# Editing a minibinder against an adenine methyltransferase

The target is an adenine methyltransferase from Pseudomonadota, possibly a single domain of it: MYTPDWCAQDMLDWFKPCGKVLDPCKGAGAFFDKMPDGAEWCEIREGRDFFEWREPMNWIVSNPPYSNFRVFLNHSFTVADNIVYLVPVKNVFSAYGMLKEVKEYGGIAGIRLYGGGARVGFPMGNAIGAVHFKRGHSGPCEMTHYTPNVGGNRLAPTQEQR

The starting design is an 89-residue minibinder: SSRQNRANAAEVRELERRLETADTPIAFIGTVNDMVVLYRRIAASGDRSPAARRNMAELSRLIRRGIKVIERFDGGEHARHFRERLARA

Structure prediction before any mutation:
Amino acid sequence: MYTPDWCAQDMLDWFKPCGKVLDPCKGAGAFFDKMPDGAEWCEIREGRDFFEWREPMNWIVSNPPYSNFRVFLNHSFTVADNIVYLVPVKNVFSAYGMLKEVKEYGGIAGIRLYGGGARVGFPMGNAIGAVHFKRGHSGPCEMTHYTPNVGGNRLAPTQEQR
Amino acid sequence: SSRQNRANAAEVRELERRLETADTPIAFIGTVNDMVVLYRRIAASGDRSPAARRNMAELSRLIRRGIKVIERFDGGEHARHFRERLARA
């Protein structure tokens, strides 16, 4: 699962996870490497299975595999009070059963839209966004958007941000 | 050890009770997940005693029953997930 560096950075800057923070599918560390000190992580290829994680967390922020998204989300509901997942937004709203589970957990507090397009790292043309699921949320959903500046420059390979 | 196997057996009984009383999808699926976690822990322990085998057999039965219920309301995503995790135990 690929997450553009600018997108991971914007998600962390915007949602500002605090307290006990978990990246449940660390991969190459696009989110974890930007998280506050003391953040936790899971990655099955490194022997840390998120589905065995039981410690309550304040925030989960990541980009889970789309083919397993509902399973990741459902377990996340048992773990954290705030969950921010990068996802094709329609995948959250297109399944009646998923919306029932979201309502059981609380609700969607916000969506930050990034759009789609190969130039910005989302090649399928889907409307990609960060969706904030919040335990017990019954209020409105705040919708915002962000676009990186990748216009007429050469395909702006991510500069080493090390 | 026989103490660990008695503790595991008690946990299996509690998980069965939780499965029978779960009244939401999150609670039901979460209980099946906890059953899979326990099953895999017993498998990883290397304990091959009759008591450990009984606990694993009972968990397998409960997990399969839970998967069938989940398939009726989930479109198969969780069922596939749990079947894969069992196969790797």

The site is mostly helical. It mixes the target's hydrophobic Phe51, Val71, Phe77 and Tyr105 with polar Asn74, acidic Glu52, Glu101 and Glu104, and basic Arg54 and Arg70. The binder meets it with helices 2 and 4 and the loops leading into them.

All structures and outcomes here are computed rather than measured, and each design is judged on its predicted interface. Every mutant carries one binder edit and is compared with the parent, meaning the best design so far. Only beneficial edits are carried forward.

## The loops leading into the interface helices

The first mutant changes aspartate 23 to alanine, at a loop position with no stable target contact. The edit is predicted to be neutral. Alanine makes no lasting contact either, although binder Val37 now rests against target Arg54. The carboxylate appears dispensable.

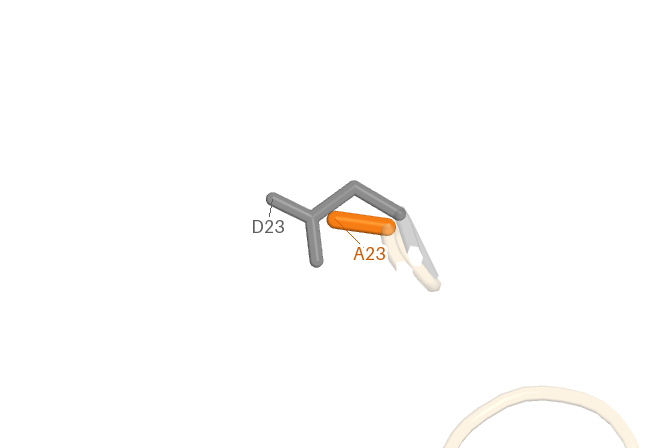
Aspartate 23 to alanine, with the old side chain gray and the new one orange; target residues are blue in close-ups, but none is near enough to appear here. Throughout, dashed lines are the polar contacts of just the one model drawn; the text counts only contacts that most of the models share.

In the loop before helix 4, aspartate 74 to glutamate lengthens a side chain that forms a salt bridge with target Arg70. The predicted effect is neutral. Glutamate keeps the bridge and also lies against the arginine, which suggests that either acid can serve.

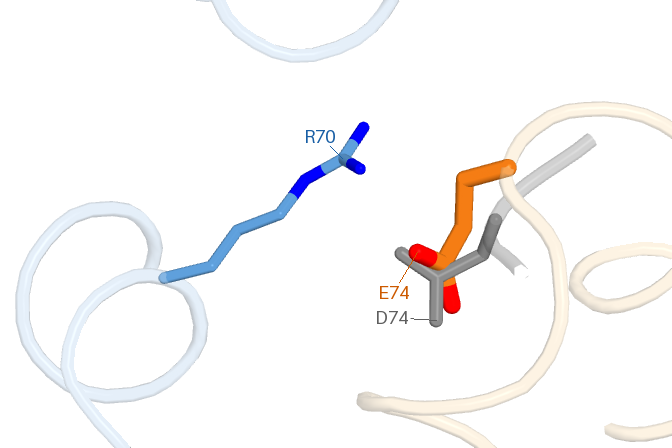
Aspartate 74 to glutamate, beside target Arg70.

## The contact faces of helices 2 and 4

Isoleucine 29 to valine trims a helix 2 residue that leans on target Asn74. This is predicted to be deleterious. Valine has no persistent target contact, probably because it falls just short of the asparagine.

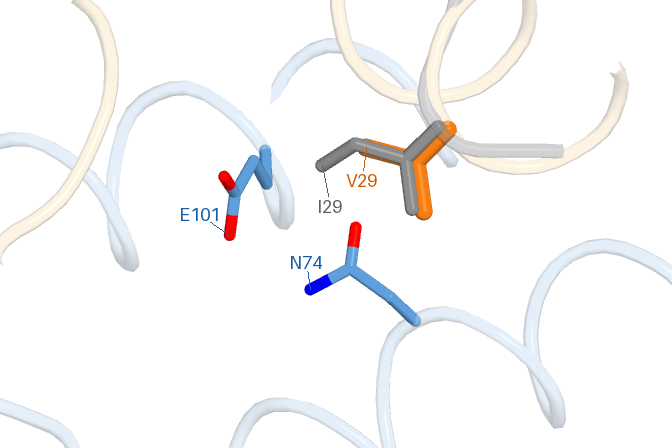
Isoleucine 29 to valine, with target Asn74 and Glu101.

On helix 4, histidine 81 to alanine removes a ring that sits against target Phe51 and Val71. The model predicts a deleterious effect. Alanine still touches Val71 but loses Phe51, so the missing contact with that aromatic residue is the likely cost.

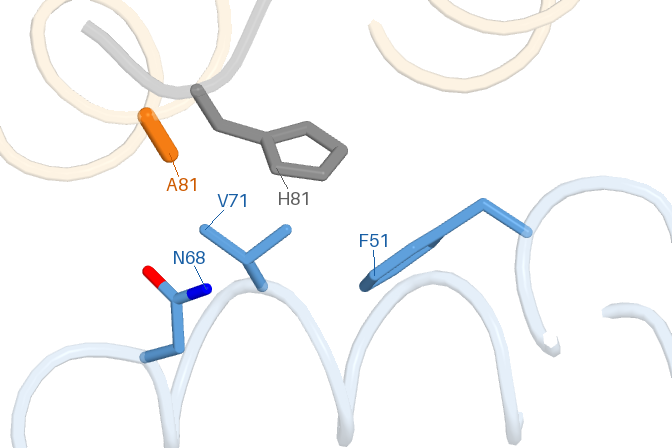
Histidine 81 to alanine, with target Phe51, Asn68 and Val71.

Histidine 81 to lysine puts a flexible, charged chain in place of the same ring on target Phe51 and Val71. It is predicted to be strongly deleterious. The binder can no longer be placed reliably, so there are no new contacts to read. Taken with the alanine result, this suggests that the patch prefers a compact ring, and it may also penalize a partly buried charge.

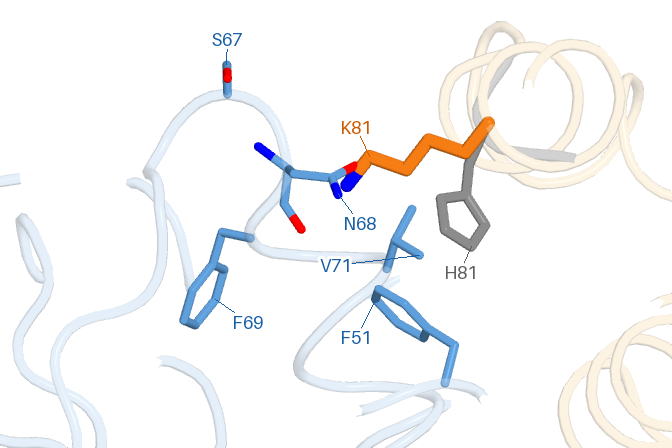
Histidine 81 to lysine, among target residues including Phe51, Phe69 and Val71.

Back on helix 2, isoleucine 26 to valine shortens a residue nestled among target Phe77, Glu101, Glu104 and Tyr105, with its backbone hydrogen-bonded to Glu104. The edit is predicted to be deleterious. Valine keeps everything except Tyr105. Elsewhere, binder Ile29 loses target Asn74, while binder Val37 gains target Arg54. The smaller side chain plausibly underfills its pocket and shifts the helix a little.

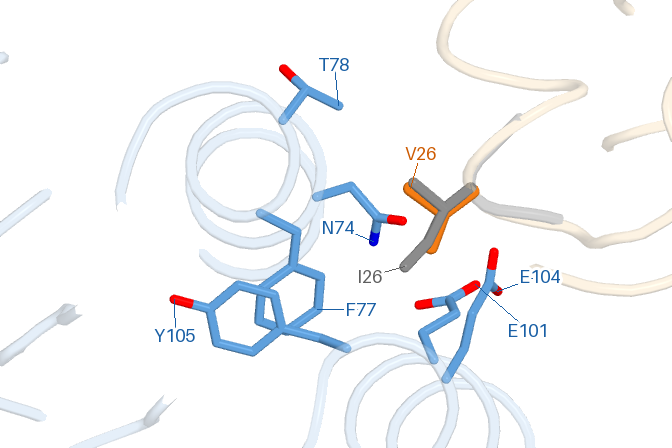
Isoleucine 26 to valine, among target residues including Phe77, Glu101, Glu104 and Tyr105.

Asparagine 33 to leucine replaces an amide that hydrogen-bonds to the backbone of target Phe51. The predicted result is strongly deleterious, and no dependable bound arrangement emerges. Leucine is similar in size, but its side chain cannot hydrogen-bond, which points to that polar link as an anchor.

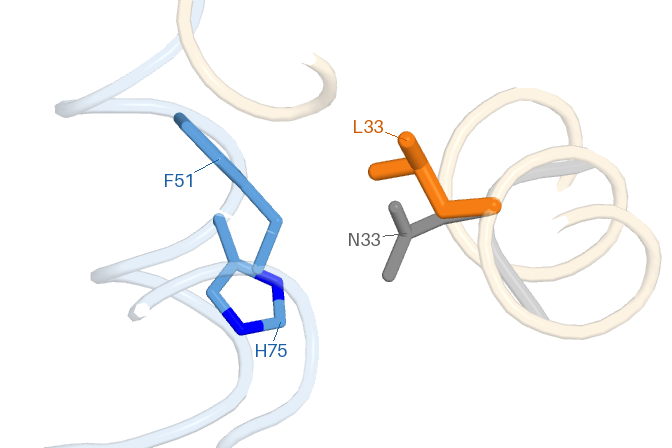
Asparagine 33 to leucine, with target Phe51 and His75.

Near the end of helix 4, arginine 85 to tyrosine alters another residue lying against target Phe51. This one is predicted to be neutral. Tyrosine keeps Phe51 and both touches and hydrogen-bonds to target Asp49. However, binder Arg40 loses its salt bridge to target Glu52, and binder Arg18 comes near the like-charged target Arg54. The gains and losses may cancel.

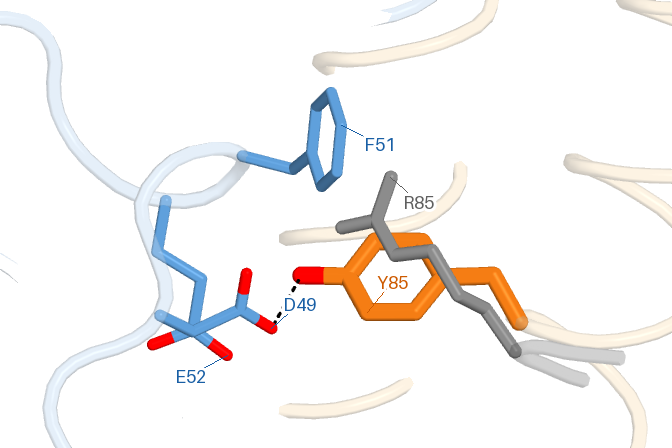
Arginine 85 to tyrosine, with target Asp49, Phe51 and Glu52.

Isoleucine 26 to tyrosine brings an aromatic ring to where isoleucine meets target Phe77, Glu101, Glu104 and Tyr105. It is predicted to be strongly deleterious. The model finds no trustworthy placement for the binder, perhaps because the long, rigid ring exceeds the space available.

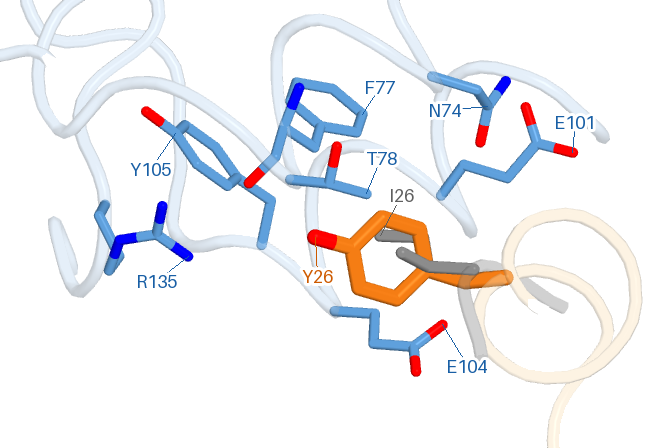
Isoleucine 26 to tyrosine, with nearby target residues including Phe77, Tyr105 and Arg135.

Isoleucine 29 to asparagine makes the residue resting on target Asn74 polar. The prediction is neutral. The new amide stays against Asn74 and adds a hydrogen bond to it. Set beside valine, this suggests that reaching Asn74 matters more than being hydrophobic.

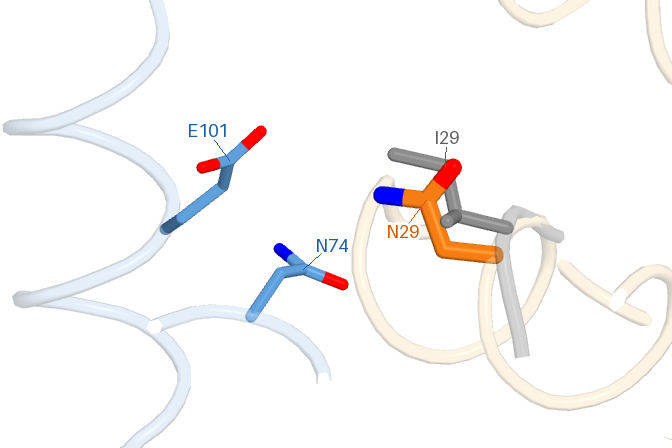
Isoleucine 29 to asparagine, with target Asn74 and Glu101.

Isoleucine 26 to histidine puts a polar ring at the position surrounded by target Phe77, Glu101, Glu104 and Tyr105. A strongly deleterious effect is predicted, with the bound geometry left uncertain. Since valine, tyrosine and histidine all fall behind, the pocket seems to favor both the shape and the hydrophobicity of isoleucine.

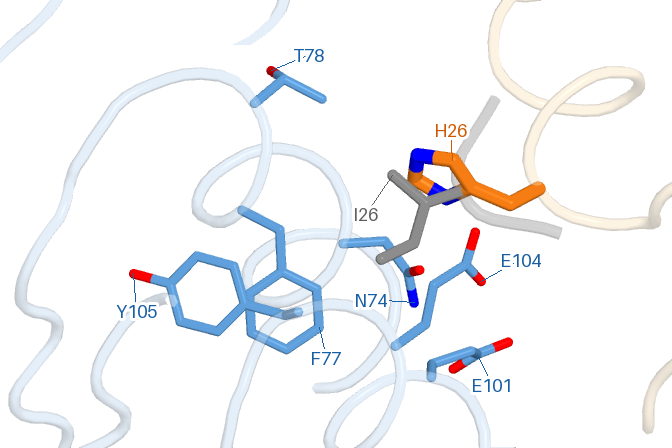
Isoleucine 26 to histidine, among target residues including Phe77, Glu104 and Tyr105.

Arginine 85 to alanine cuts back the long side chain lying on target Phe51. This is predicted to be deleterious. Alanine holds no stable contact, and the binder's Ile26 and Ile29 lose target Glu101 and Asn74, respectively. Because tyrosine is tolerated, bulk that reaches Phe51 probably matters more than charge.

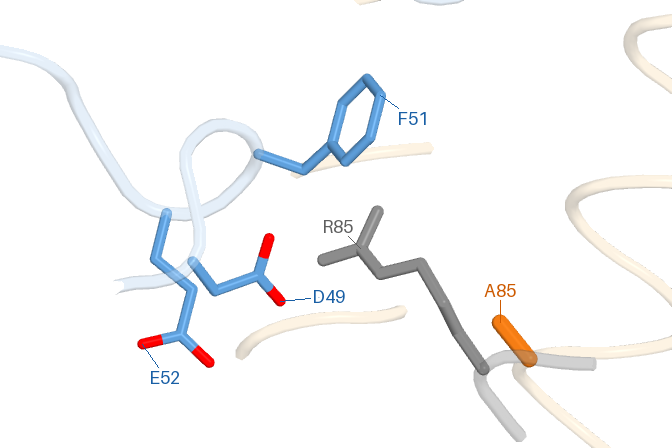
Arginine 85 to alanine, with target Asp49, Phe51 and Glu52.

Arginine 80 to lysine keeps the charge of a helix 4 residue that hydrogen-bonds to the backbone of target Ser67. The swap is predicted to be neutral. Lysine has no lasting target contact, while binder Val37 picks up target Arg54. The lost bond apparently contributes little, or the new contact makes up for it.

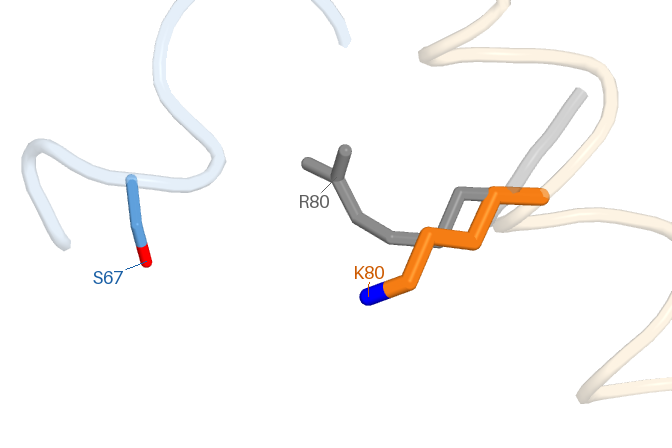
Arginine 80 to lysine, beside target Ser67.

## The start of helix 2

Proline 25 to serine changes a residue that only grazes target Glu101 and Glu104. The edit is predicted to be beneficial, and this mutant becomes the parent. Serine hydrogen-bonds to Glu104 through both backbone and side chain, while binder Thr24 gives up its own bond to that glutamate. Proline has no backbone NH, whereas serine offers an NH and a hydroxyl. Exposed donors at the start of a helix suit a carboxylate well, which likely explains the gain.

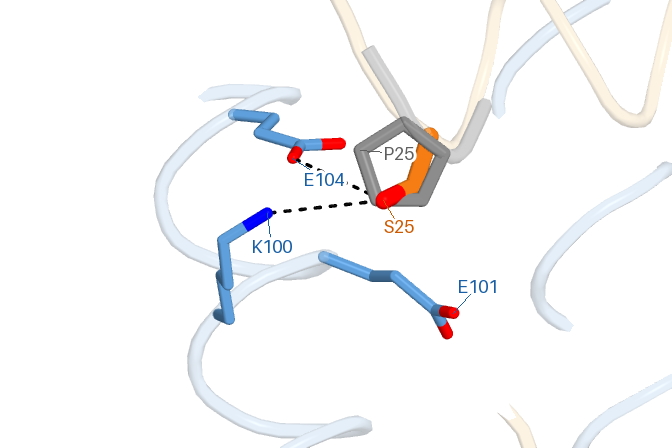
Proline 25 to serine, with target Lys100, Glu101 and Glu104.

## Around the target's arginines

With binder Ser25 in place, glycine 75 to arginine adds a side chain at a loop position lacking any stable target contact. It is predicted to be beneficial, so the parent now carries both edits. The arginine only brushes target Arg70 and Ala95, which hardly explains the result. Binder Phe73 does gain a backbone hydrogen bond to Arg70, so the benefit may come from a change in loop shape once the flexible glycine is gone.

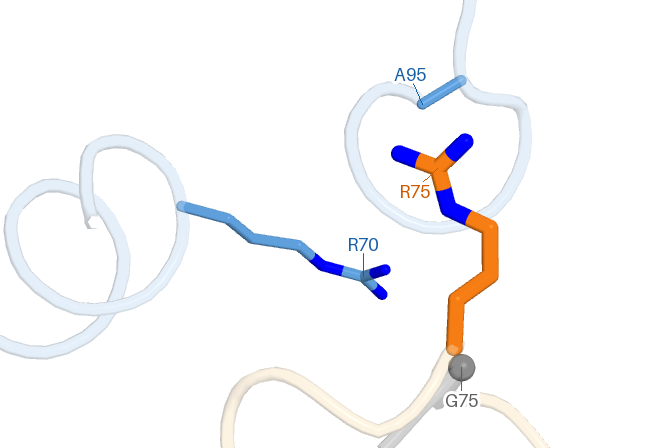
Glycine 75 to arginine, with target Arg70 and Ala95.

Phenylalanine 73 to asparagine changes the helix 3 residue whose backbone now bonds to target Arg70. The predicted effect is deleterious. That bond disappears, as do hydrogen bonds from binder Ser25 to target Lys100 and Glu104. Ser25 gains contact with target Glu101, and binder Arg85 forms a salt bridge with target Glu52. Since the phenyl ring makes no direct target contact in the parent, it may act by supporting the binder's own fold.

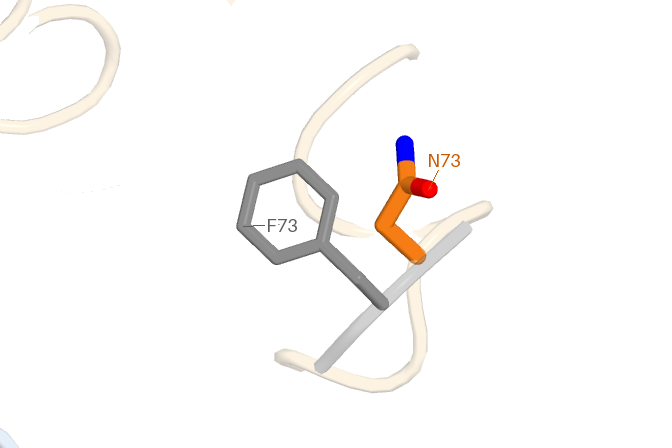
Phenylalanine 73 to asparagine, with no target residue near enough to be drawn.

On helix 2, aspartate 34 to glutamine removes the charge from a residue that lies against target Arg54 and forms a salt bridge with it. This is predicted to be neutral. Glutamine still touches Arg54 without the bridge. The salt bridge from binder Arg40 to target Glu52 and the hydrogen bond from binder Ser25 to target Lys100 also go, so none of these links seems essential.

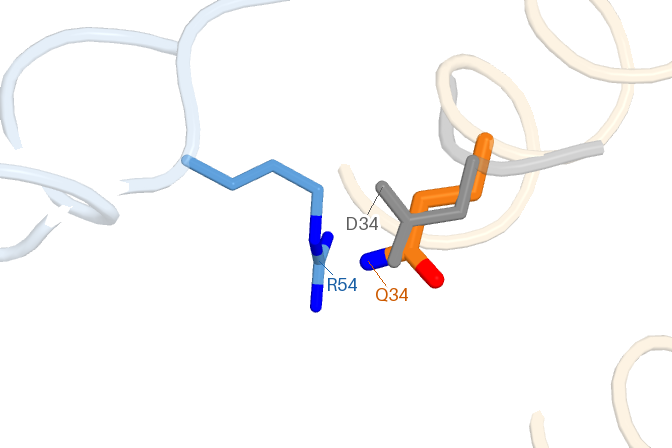
Aspartate 34 to glutamine, beside target Arg54.

## The interface as a whole

The best design combines proline 25 to serine with glycine 75 to arginine: SSRQNRANAAEVRELERRLETADTSIAFIGTVNDMVVLYRRIAASGDRSPAARRNMAELSRLIRRGIKVIERFDRGEHARHFRERLARA

Together, these edits are predicted to be strongly beneficial relative to the start, and the interface is modelled with confidence.

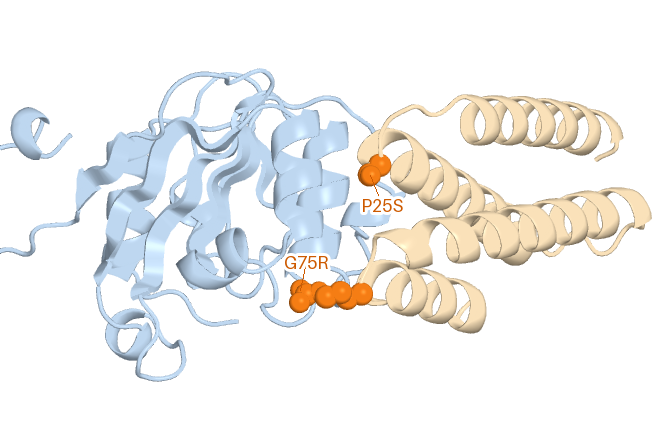
The final complex, with the target pale blue, the binder pale orange, and the side chains that differ from the start as orange spheres.

The predictions favor a binder anchored by isoleucine at 26 against target Phe77 and Tyr105, asparagine at 33 bonding to the backbone of target Phe51, and histidine at 81 on target Phe51 and Val71. They also favor serine at 25 to donate hydrogen bonds to target Glu104, and phenylalanine at 73 with arginine at 75, which seem to present the binder's backbone to target Arg70.

In the starting design, binder position 29 accepts isoleucine or asparagine, and 85 accepts arginine or tyrosine. Reach appears to matter at both, although neither keeps a stable contact in the final model. There is also room for conservative swaps at binder positions 34, 74 and 80, and for alanine at 23.

On the binder, the predictions argue against valine or the rings of tyrosine and histidine at 26, valine at 29, leucine at 33, asparagine at 73, lysine or alanine at 81, and alanine at 85. Overall, this target appears to reward close fit and well-placed hydrogen bonds involving the backbone more than surface salt bridges.